# Nanobody variants against a CoA-binding domain-containing protein

The target, a CoA-binding domain-containing protein: MTELRQPSEIAQALSQSKVVAVVGFHHDPMKPAHYVPEYLSRQGYTVIPVNPSLAERGQSFFGQKAVSSLAEIATPVDIVEVFRRSDKVPEHLPDILSMSPAPRLVWMQQGIRNEAVARTLHEAGIDVVQDRCMLTDHRGLL

The starting nanobody, numbered sequentially rather than by an antibody scheme: DVQLVESGGGLVQPGGSLRLSCAASESDANIKVMAWYRQGPGEQRELVAVIASDNFAPYADSVKGRFTISRDNAKNMVYLLMSNLRPEDTAVYYCNRARDTPWGQGTQVTVSS

Predicted complex (target, then binder):
């Protein structure tokens, strides 16, 4: 099973990663889909916002221009962080599986779990975290 | 090593249908996620459909509603049923174990009057 559950596995993935693409990024600083990526940026991660509406408006956050989809990211991505409702996560699988190189980890945020997506990622050799907050885990394990 | 052989391509008129097949050279009880990709003239290869071992099957937006991926694990076969074909579907089609298998020769699909 490639779902990471052990603190040591999660800590290692966070410490070895540098680039996080955030699917479902939100412009409102009061939303977790904004303030969690903001926290990661302050910790030294390169954070790439993924949101079609923000990209169409030409907006940038944390020094990175928002992109419409994961397919538009030309640089390697270590973690794909997902802030989408559980039933919407499958929409992103074709893009995730097209990324080259593949991300090492897909992180579904707190309250987001999709077992079919997790199984598909596992079969493709990509690690998964489900129903956890990257801010909470980074702060607590590092 | 598993080899994958694509077949079923051909020339078809717009609005037509084709069924592509992907045969694995070896029986593998741990068949993993399989995918169909395509590469048009002068284009990069793109993923069009994915199927997991339990038949969960997400699609790229460009083919959703027109293409159906399926698998027969007993026969080590993956299929792509393409319906309502358009000229922009013209490409060489490849199957692959989502990023861990060398590419085969593919099968050409041409949609033209």
């Amino acid at each position: 099973m490639t779902e990471l559950r052990q603190p040591s596995e999660i800590a290692q993935a966070l410490s070895q990663s540098k680039v996080v693409a955030v699917v479902g990024f939100h412009h409102d600083p009061m939303k977790p889909a904004h303030y969690v990526p903001e926290y990661l940026s302050r910790q030294g991660y390169t954070v790439i916002p993924v949101n079609p509406s923000l990209a169409e408006r030409g907006q940038s956050f944390f020094g990175q221009k928002a992109v419409s989809s994961l397919a538009e990211i030309a640089t390697p991505v270590d973690i794909v962080e997902v802030f989408r409702r559980s039933d919407k996560v499958p929409e992103h699988l074709p893009d995730i599986l097209s990324m080259s190189p593949a991300p090492r980890l897909v992180w579904m945020q707190q309250g987001i779990r999709n077992e079919a997506v997790a199984r598909t990622l596992h079969e493709a050799g990509i690690d998964v975290v489900q129903d956890r907050c990257m801010l909470t885990d980074h702060r607590g394990l590092l | 090593d598993v080899q994958l052989v694509e077949s079923g391509g051909g020339l078809v008129q717009p609005g037509g249908s084709l069924r592509l097949s992907c045969a694995a050279s070896e029986s593998d009880a741990n068949i993993k996620v399989m995918a169909w990709y395509r590469q048009g003239p002068g284009e990069q290869r793109e993923l069009v459909a994915v199927i997991a071992s339990d038949n969960f099957a997400p699609y790229a937006d460009s083919v959703k509603g027109r293409f159906t991926i399926s698998r027969d694990n007993a026969k080590n076969m993956v299929y792509l049923l393409m319906s309502n074909l358009r000229p922009e579907d013209t490409a060489v089609y490849y199957c692959n174990r989502a990023r861990d298998t060398p590419w085969g020769q593919g099968t050409q699909v041409t949609v033209s009057s």

All structures and binding outcomes here are computed predictions, with no measurements behind them.

## A52H

The starting nanobody is the first template, and its Ala52, in CDR2, rests against the target's Thr120. A52H is worth a look, because it is predicted to impair binding severely. The variant has no reliable bound structure, so one can only infer that an imidazole ring needs more room than the target helix leaves.

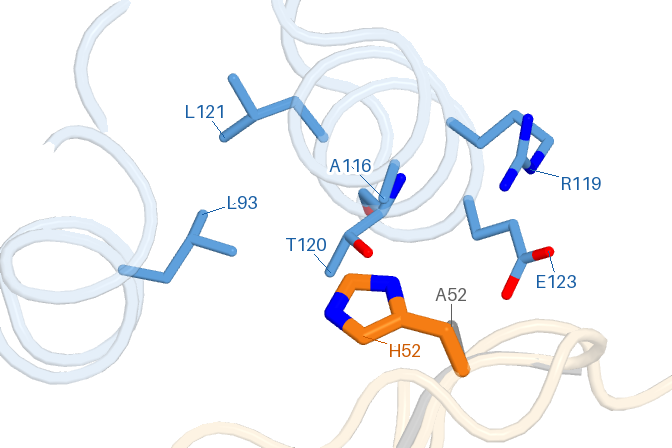
A52H laid onto the template's pose, with the old side chain gray, the new one orange and target residues, including Thr120 and Glu123, blue. Throughout, dashed lines are the polar contacts of just the one model drawn; some don't hold up in repeat predictions, and the text doesn't count them.

## R99Y

In the binder's CDR3, Arg99 touches the target's Ala102. Consider R99Y, which tends to worsen predicted binding greatly. Tyrosine's contacts are uncertain, but a rigid, neutral ring may be a poor substitute for arginine's flexible reach and hydrogen bond donors.

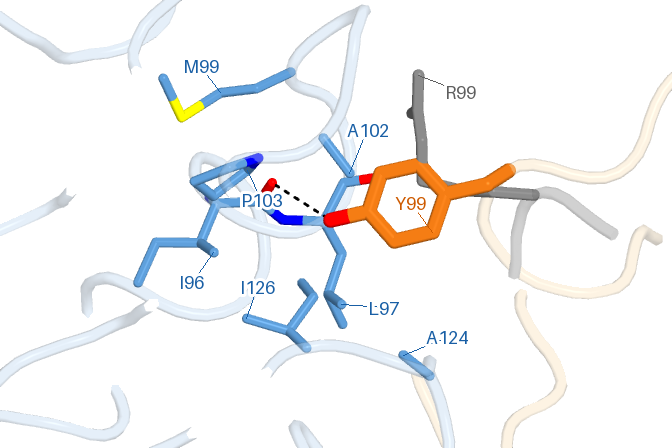
R99Y near target residues Leu97, Met99, Ala102 and Ala124.

## Y59F/R99I

Consider Y59F/R99I, which changes the same arginine along with Tyr59, a CDR2 residue that grazes the target's Pro94. Relative to the template, predicted affinity is sharply lowered. No dependable complex emerges. Losing arginine is a plausible cause, though its effect cannot be separated from losing the tyrosine hydroxyl.

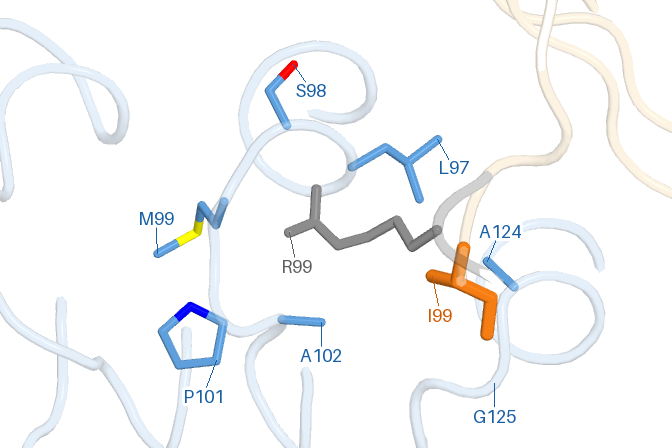
R99I near target residues Leu97, Met99 and Ala102.

## F56M

Phe56 in CDR2 lies on a hydrophobic patch formed by the target's Pro90, Leu93, Ala116 and Val117. What is modeled here is F56M, and it appears to impair binding badly. The variant cannot be placed with confidence. Methionine is also hydrophobic, which suggests that the ring's broad, rigid shape matters too.

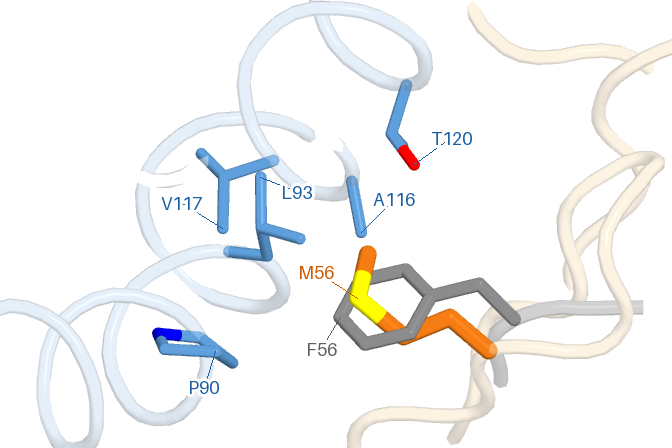
F56M among target residues Pro90, Leu93, Ala116 and Val117.

## S53A

Ser53 in CDR2 hydrogen bonds to the target's Glu123 through both backbone and side chain. With S53A, predicted binding suffers heavily. The bound arrangement is unresolved, but since alanine removes only the hydroxyl, that group's bond to the glutamate is probably important.

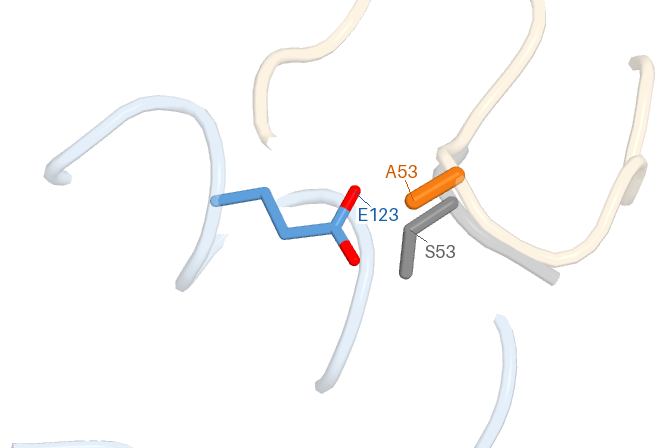
S53A beside the target's Glu123.

## V50Q/A52S

The binder's Val50 and Ala52 sit against the target's Leu97 and Thr120, respectively. The expected effect of V50Q/A52S on affinity is strongly detrimental. No trustworthy structure results. Both mutations bring polar groups to snug contacts where shedding water may be costly, and either could be responsible.

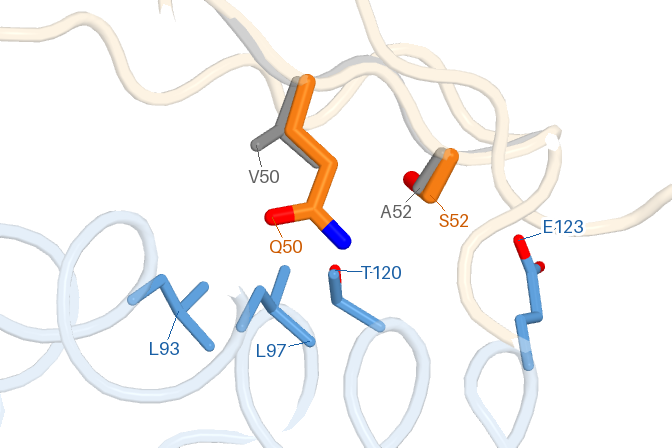
V50Q/A52S laid onto the template's pose, near target residues Leu93, Leu97 and Thr120.

## S53D

Aspartate now replaces the binder serine that bonds to the target's Glu123. S53D deserves a look, because it greatly weakens modeled binding. Its contacts cannot be assigned, but a carboxylate would lack serine's hydrogen bond donor and likely repel the glutamate as well.

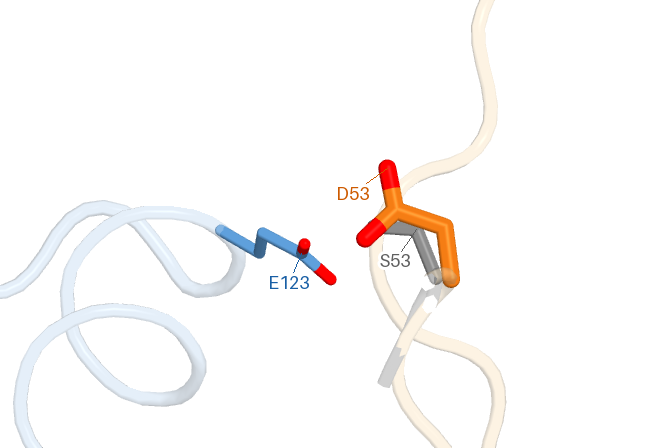
S53D laid onto the template's pose beside the target's Glu123.

## P58A

Pro58 in CDR2 contacts the target's Leu93 and Pro94. Consider P58A, which tends to improve binding in the predictions. Ala58 keeps only the Leu93 contact, so extra packing does not explain the gain. Removing proline's ring may let the binder's backbone settle more comfortably. P58A joins the template.

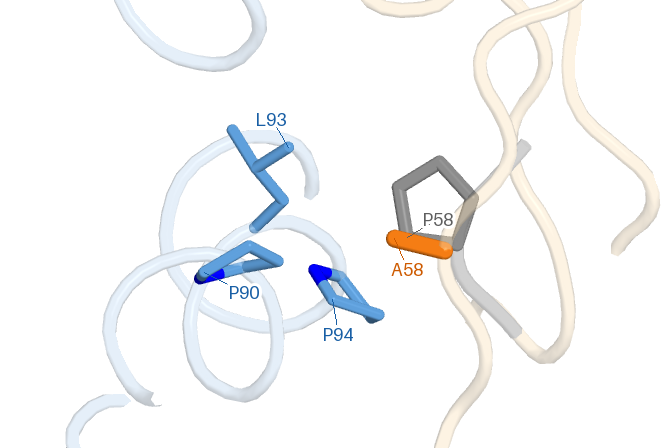
P58A with target residues Pro90, Leu93 and Pro94.

## D28L

Consider D28L, at a CDR1 aspartate with no lasting contact to the target. Relative to the P58A template, computed affinity is raised. Leu28 makes no stable contact either, although the binder's Val33 shifts its packing from the target's Ala124 to Thr120. The contacts offer no clear explanation, but an indirect effect on loop shape is possible. The template now carries D28L/P58A.

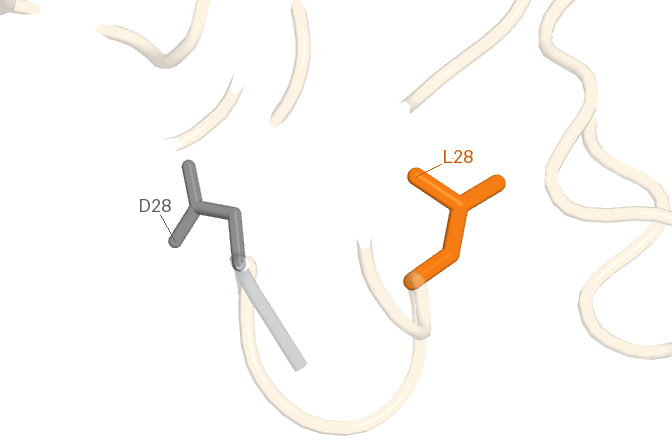
D28L, with the previous binder laid onto the new pose and no target residue close enough to draw.

## Y59F/R99W

In this template, Arg99 touches the target's Ala102 and hydrogen bonds to the target backbone at Leu97 and Met99, while the binder's Tyr59 skims the target's Pro94. The modeled change is Y59F/R99W, and it appears to weaken binding greatly.

Phe59 still skims Pro94, which the binder's Ala58 now also contacts. Trp99 lies against the target's Leu97, Ala102, Ala124 and Ile126, keeping the bond to Met99 but not to Leu97. Broader packing may not repay the loss of arginine's charge and donors, though Y59F could contribute.

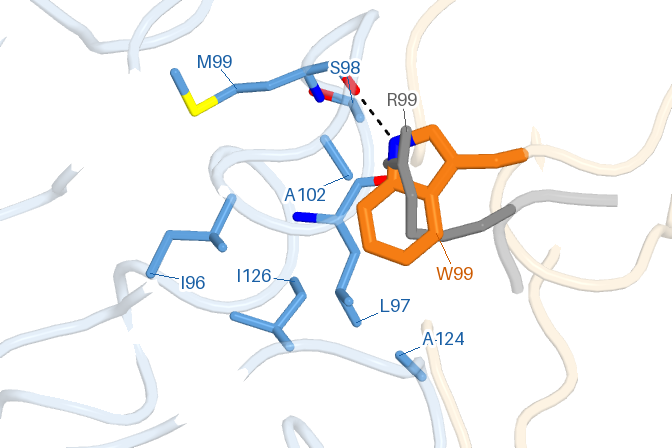
R99W among target residues Leu97, Met99, Ala102, Ala124 and Ile126.

## F56P

The binder's Phe56 still covers the target's Pro90, Leu93, Ala116 and Val117. As for F56P, predicted binding suffers severely. No convincing complex forms in the model. Proline probably cannot span the patch as a phenyl ring does, and it may also distort CDR2.

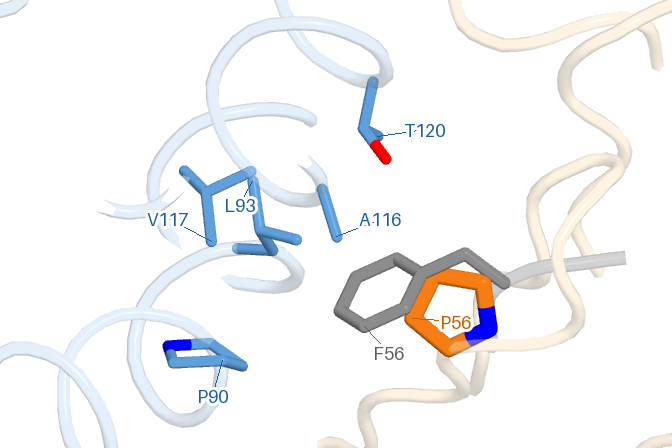
F56P with target residues Pro90, Leu93, Ala116 and Val117.

## S53N

S53N puts an amide in place of the binder hydroxyl that bonds to the target's Glu123. Its predicted effect on affinity is highly detrimental. Asn53 has no persistent contact with the target, and neighboring Ala52 comes away from the target's Thr120. Asparagine can donate hydrogen bonds, so its size or geometry is the likely problem.

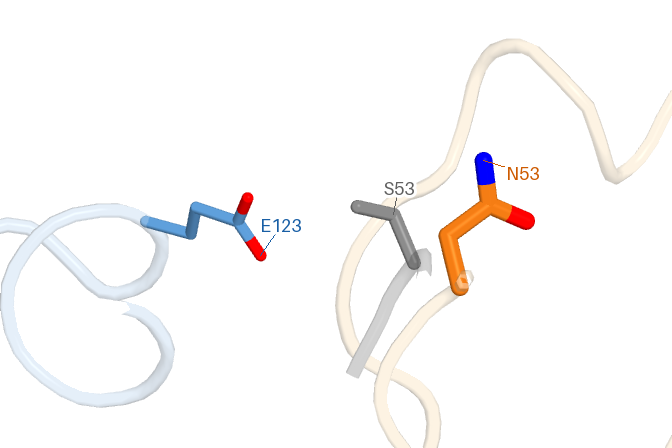
S53N beside the target's Glu123.

## V33Y

Val33 in CDR1 nestles against the target's Thr120 and Glu123. V33Y is worth examining, because it is expected to impair binding drastically. The variant's placement is uncertain, and a plausible reading is that tyrosine is too bulky to sit so close to the helix.

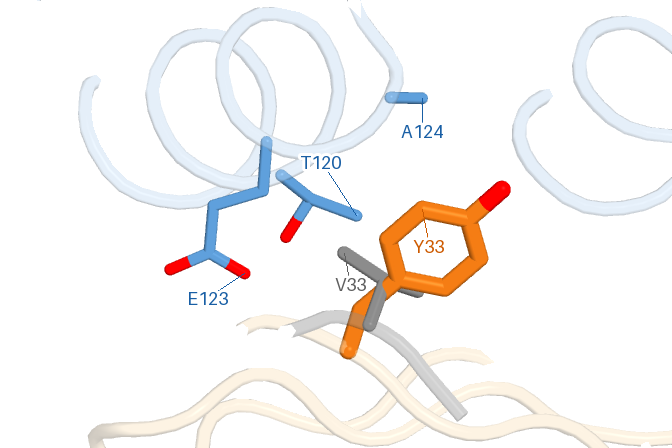
V33Y near target residues Thr120, Glu123 and Ala124.

## S53K

Lysine offers a positive charge where the binder's Ser53 bonds to the target's acidic Glu123. Consider S53K, which tends to make computed binding much worse. Lys53 only brushes Glu123, forming no salt bridge, and the binder's Ala52 loses the target's Thr120. Complementary charge apparently cannot compensate for a long side chain at such close quarters.

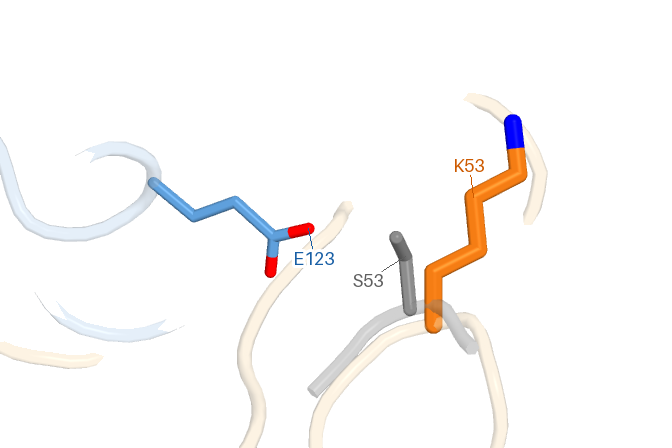
S53K beside the target's Glu123.

## V50M

Consider V50M, which lengthens the CDR2 side chain resting on the target's Leu97. Compared with the template, predicted affinity is far lower. Met50 reaches the target's Leu93 and Thr120 as well as Leu97, and the binder's Ala58 picks up the target's Pro94. However, the binder's Val33 and Ala52 lose Thr120, and its framework Leu47 loses Leu97. Methionine seems to gain contacts by displacing its neighbors.

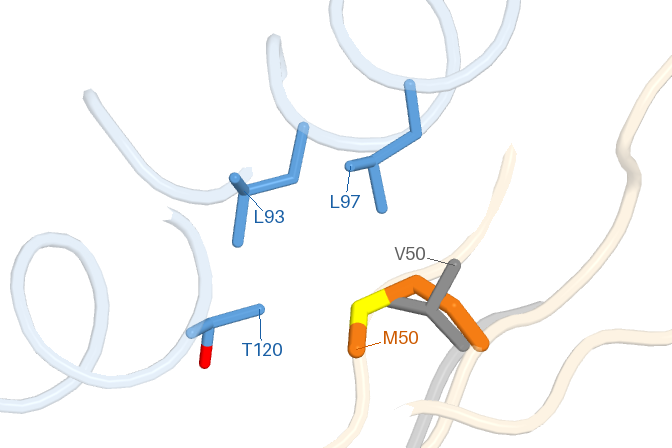
V50M with target residues Leu93, Leu97 and Thr120.

## N55D/A98P

Neither Asn55 in CDR2 nor Ala98 in CDR3 consistently touches the target. What is modeled in this case is N55D/A98P, and it appears to enhance binding.

Pro98 now meets the target's Leu97, while Asp55 remains without a stable partner. The binder's Asp54 adds packing against the target's Arg119, and the binder's Val33 moves from the target's Thr120 back to Ala124. Proline may supply nonpolar surface and steady CDR3, while aspartate's charge may suit the region around Arg119, but neither is tested alone. Both join the template.

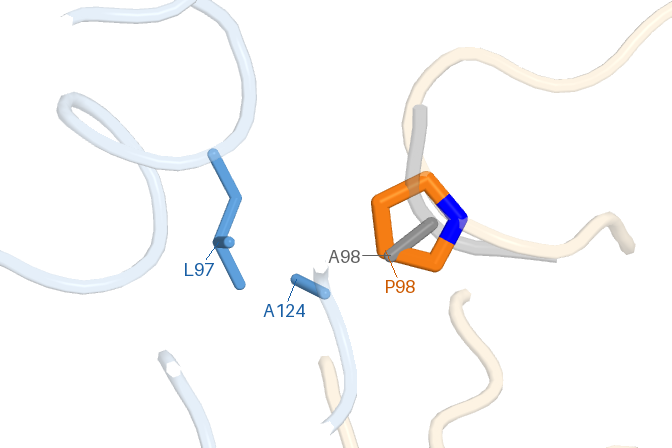
A98P with target residues Leu97 and Ala124.

## S53Q/Y59L

The updated template retains Ser53's bonds to the target's Glu123 and Tyr59's glancing contact with the target's Pro94. In the case of S53Q/Y59L, predicted binding suffers greatly.

Gln53 merely grazes Glu123, as Leu59 does Pro94. The binder's Ala58 gains contact with Pro94, but its Val33 loses both a backbone bond to Glu123 and contact with the target's Ala124, and its Asp54 loses packing against the target's Arg119. The other Ser53 variants make glutamine the likelier cause, without clearing Y59L.

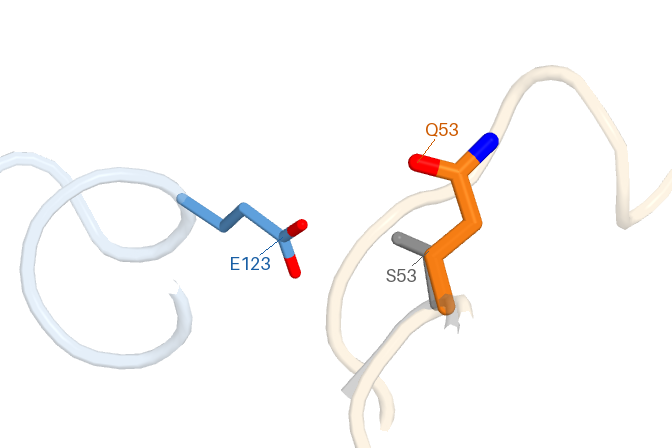
S53Q beside the target's Glu123.

## D28L/N55D/P58A/A98P

The best design carries D28L/N55D/P58A/A98P. It is predicted to bind far better than the starting nanobody, and its interface is modeled with confidence.

Its sequence: DVQLVESGGGLVQPGGSLRLSCAASESLANIKVMAWYRQGPGEQRELVAVIASDDFAAYADSVKGRFTISRDNAKNMVYLLMSNLRPEDTAVYYCNRPRDTPWGQGTQVTVSS

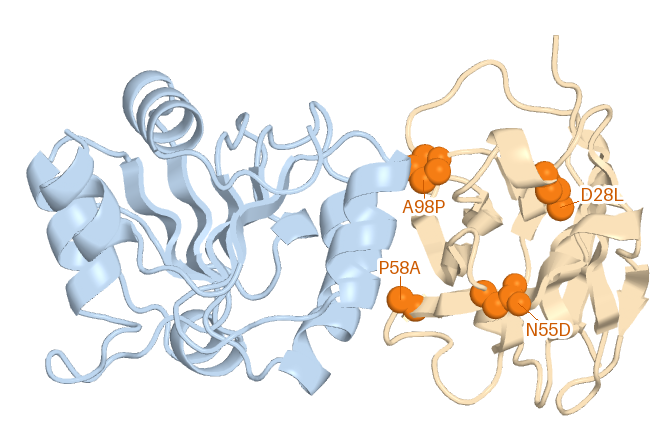
The whole final complex, with the target pale blue, the binder pale orange and the side chains changed by D28L/N55D/P58A/A98P as orange spheres.

## What this target wants from a binder

The predictions favor a close fit along the target helix bearing Arg119, Thr120 and Glu123. Glu123 takes hydrogen bonds from the binder's Ser53 and Val33 backbone, with the binder's Lys32 alongside. Binder position 53 appears to need a small hydroxyl side chain, since every replacement tried fares much worse. Compact residues suit binder positions 33 and 52, and the acidic Asp54 supplies a salt bridge to the target's Arg119.

On the adjoining hydrophobic surface, the predictions favor an aromatic ring at binder position 56, over the target's Pro90, Ala116 and Val117, and alanine at 58, against the target's Leu93. The binder's nonpolar Leu47, Val50 and Pro98 gather around the target's Leu97. Arginine is preferred at binder position 99, where it touches the target's Ala102 and, in the final model, bonds to the target backbone at Ala124. Away from direct contact, the binder's Leu28 helps for unclear reasons, and its Asp55 is supported only together with Pro98.

The changes to avoid in the binder are added bulk at 33, 50 or 52 and replacement of Ser53, Phe56 or Arg99. A side chain that touches more of this target does not necessarily improve predicted binding, especially when existing hydrogen bonds or neighboring contacts are lost.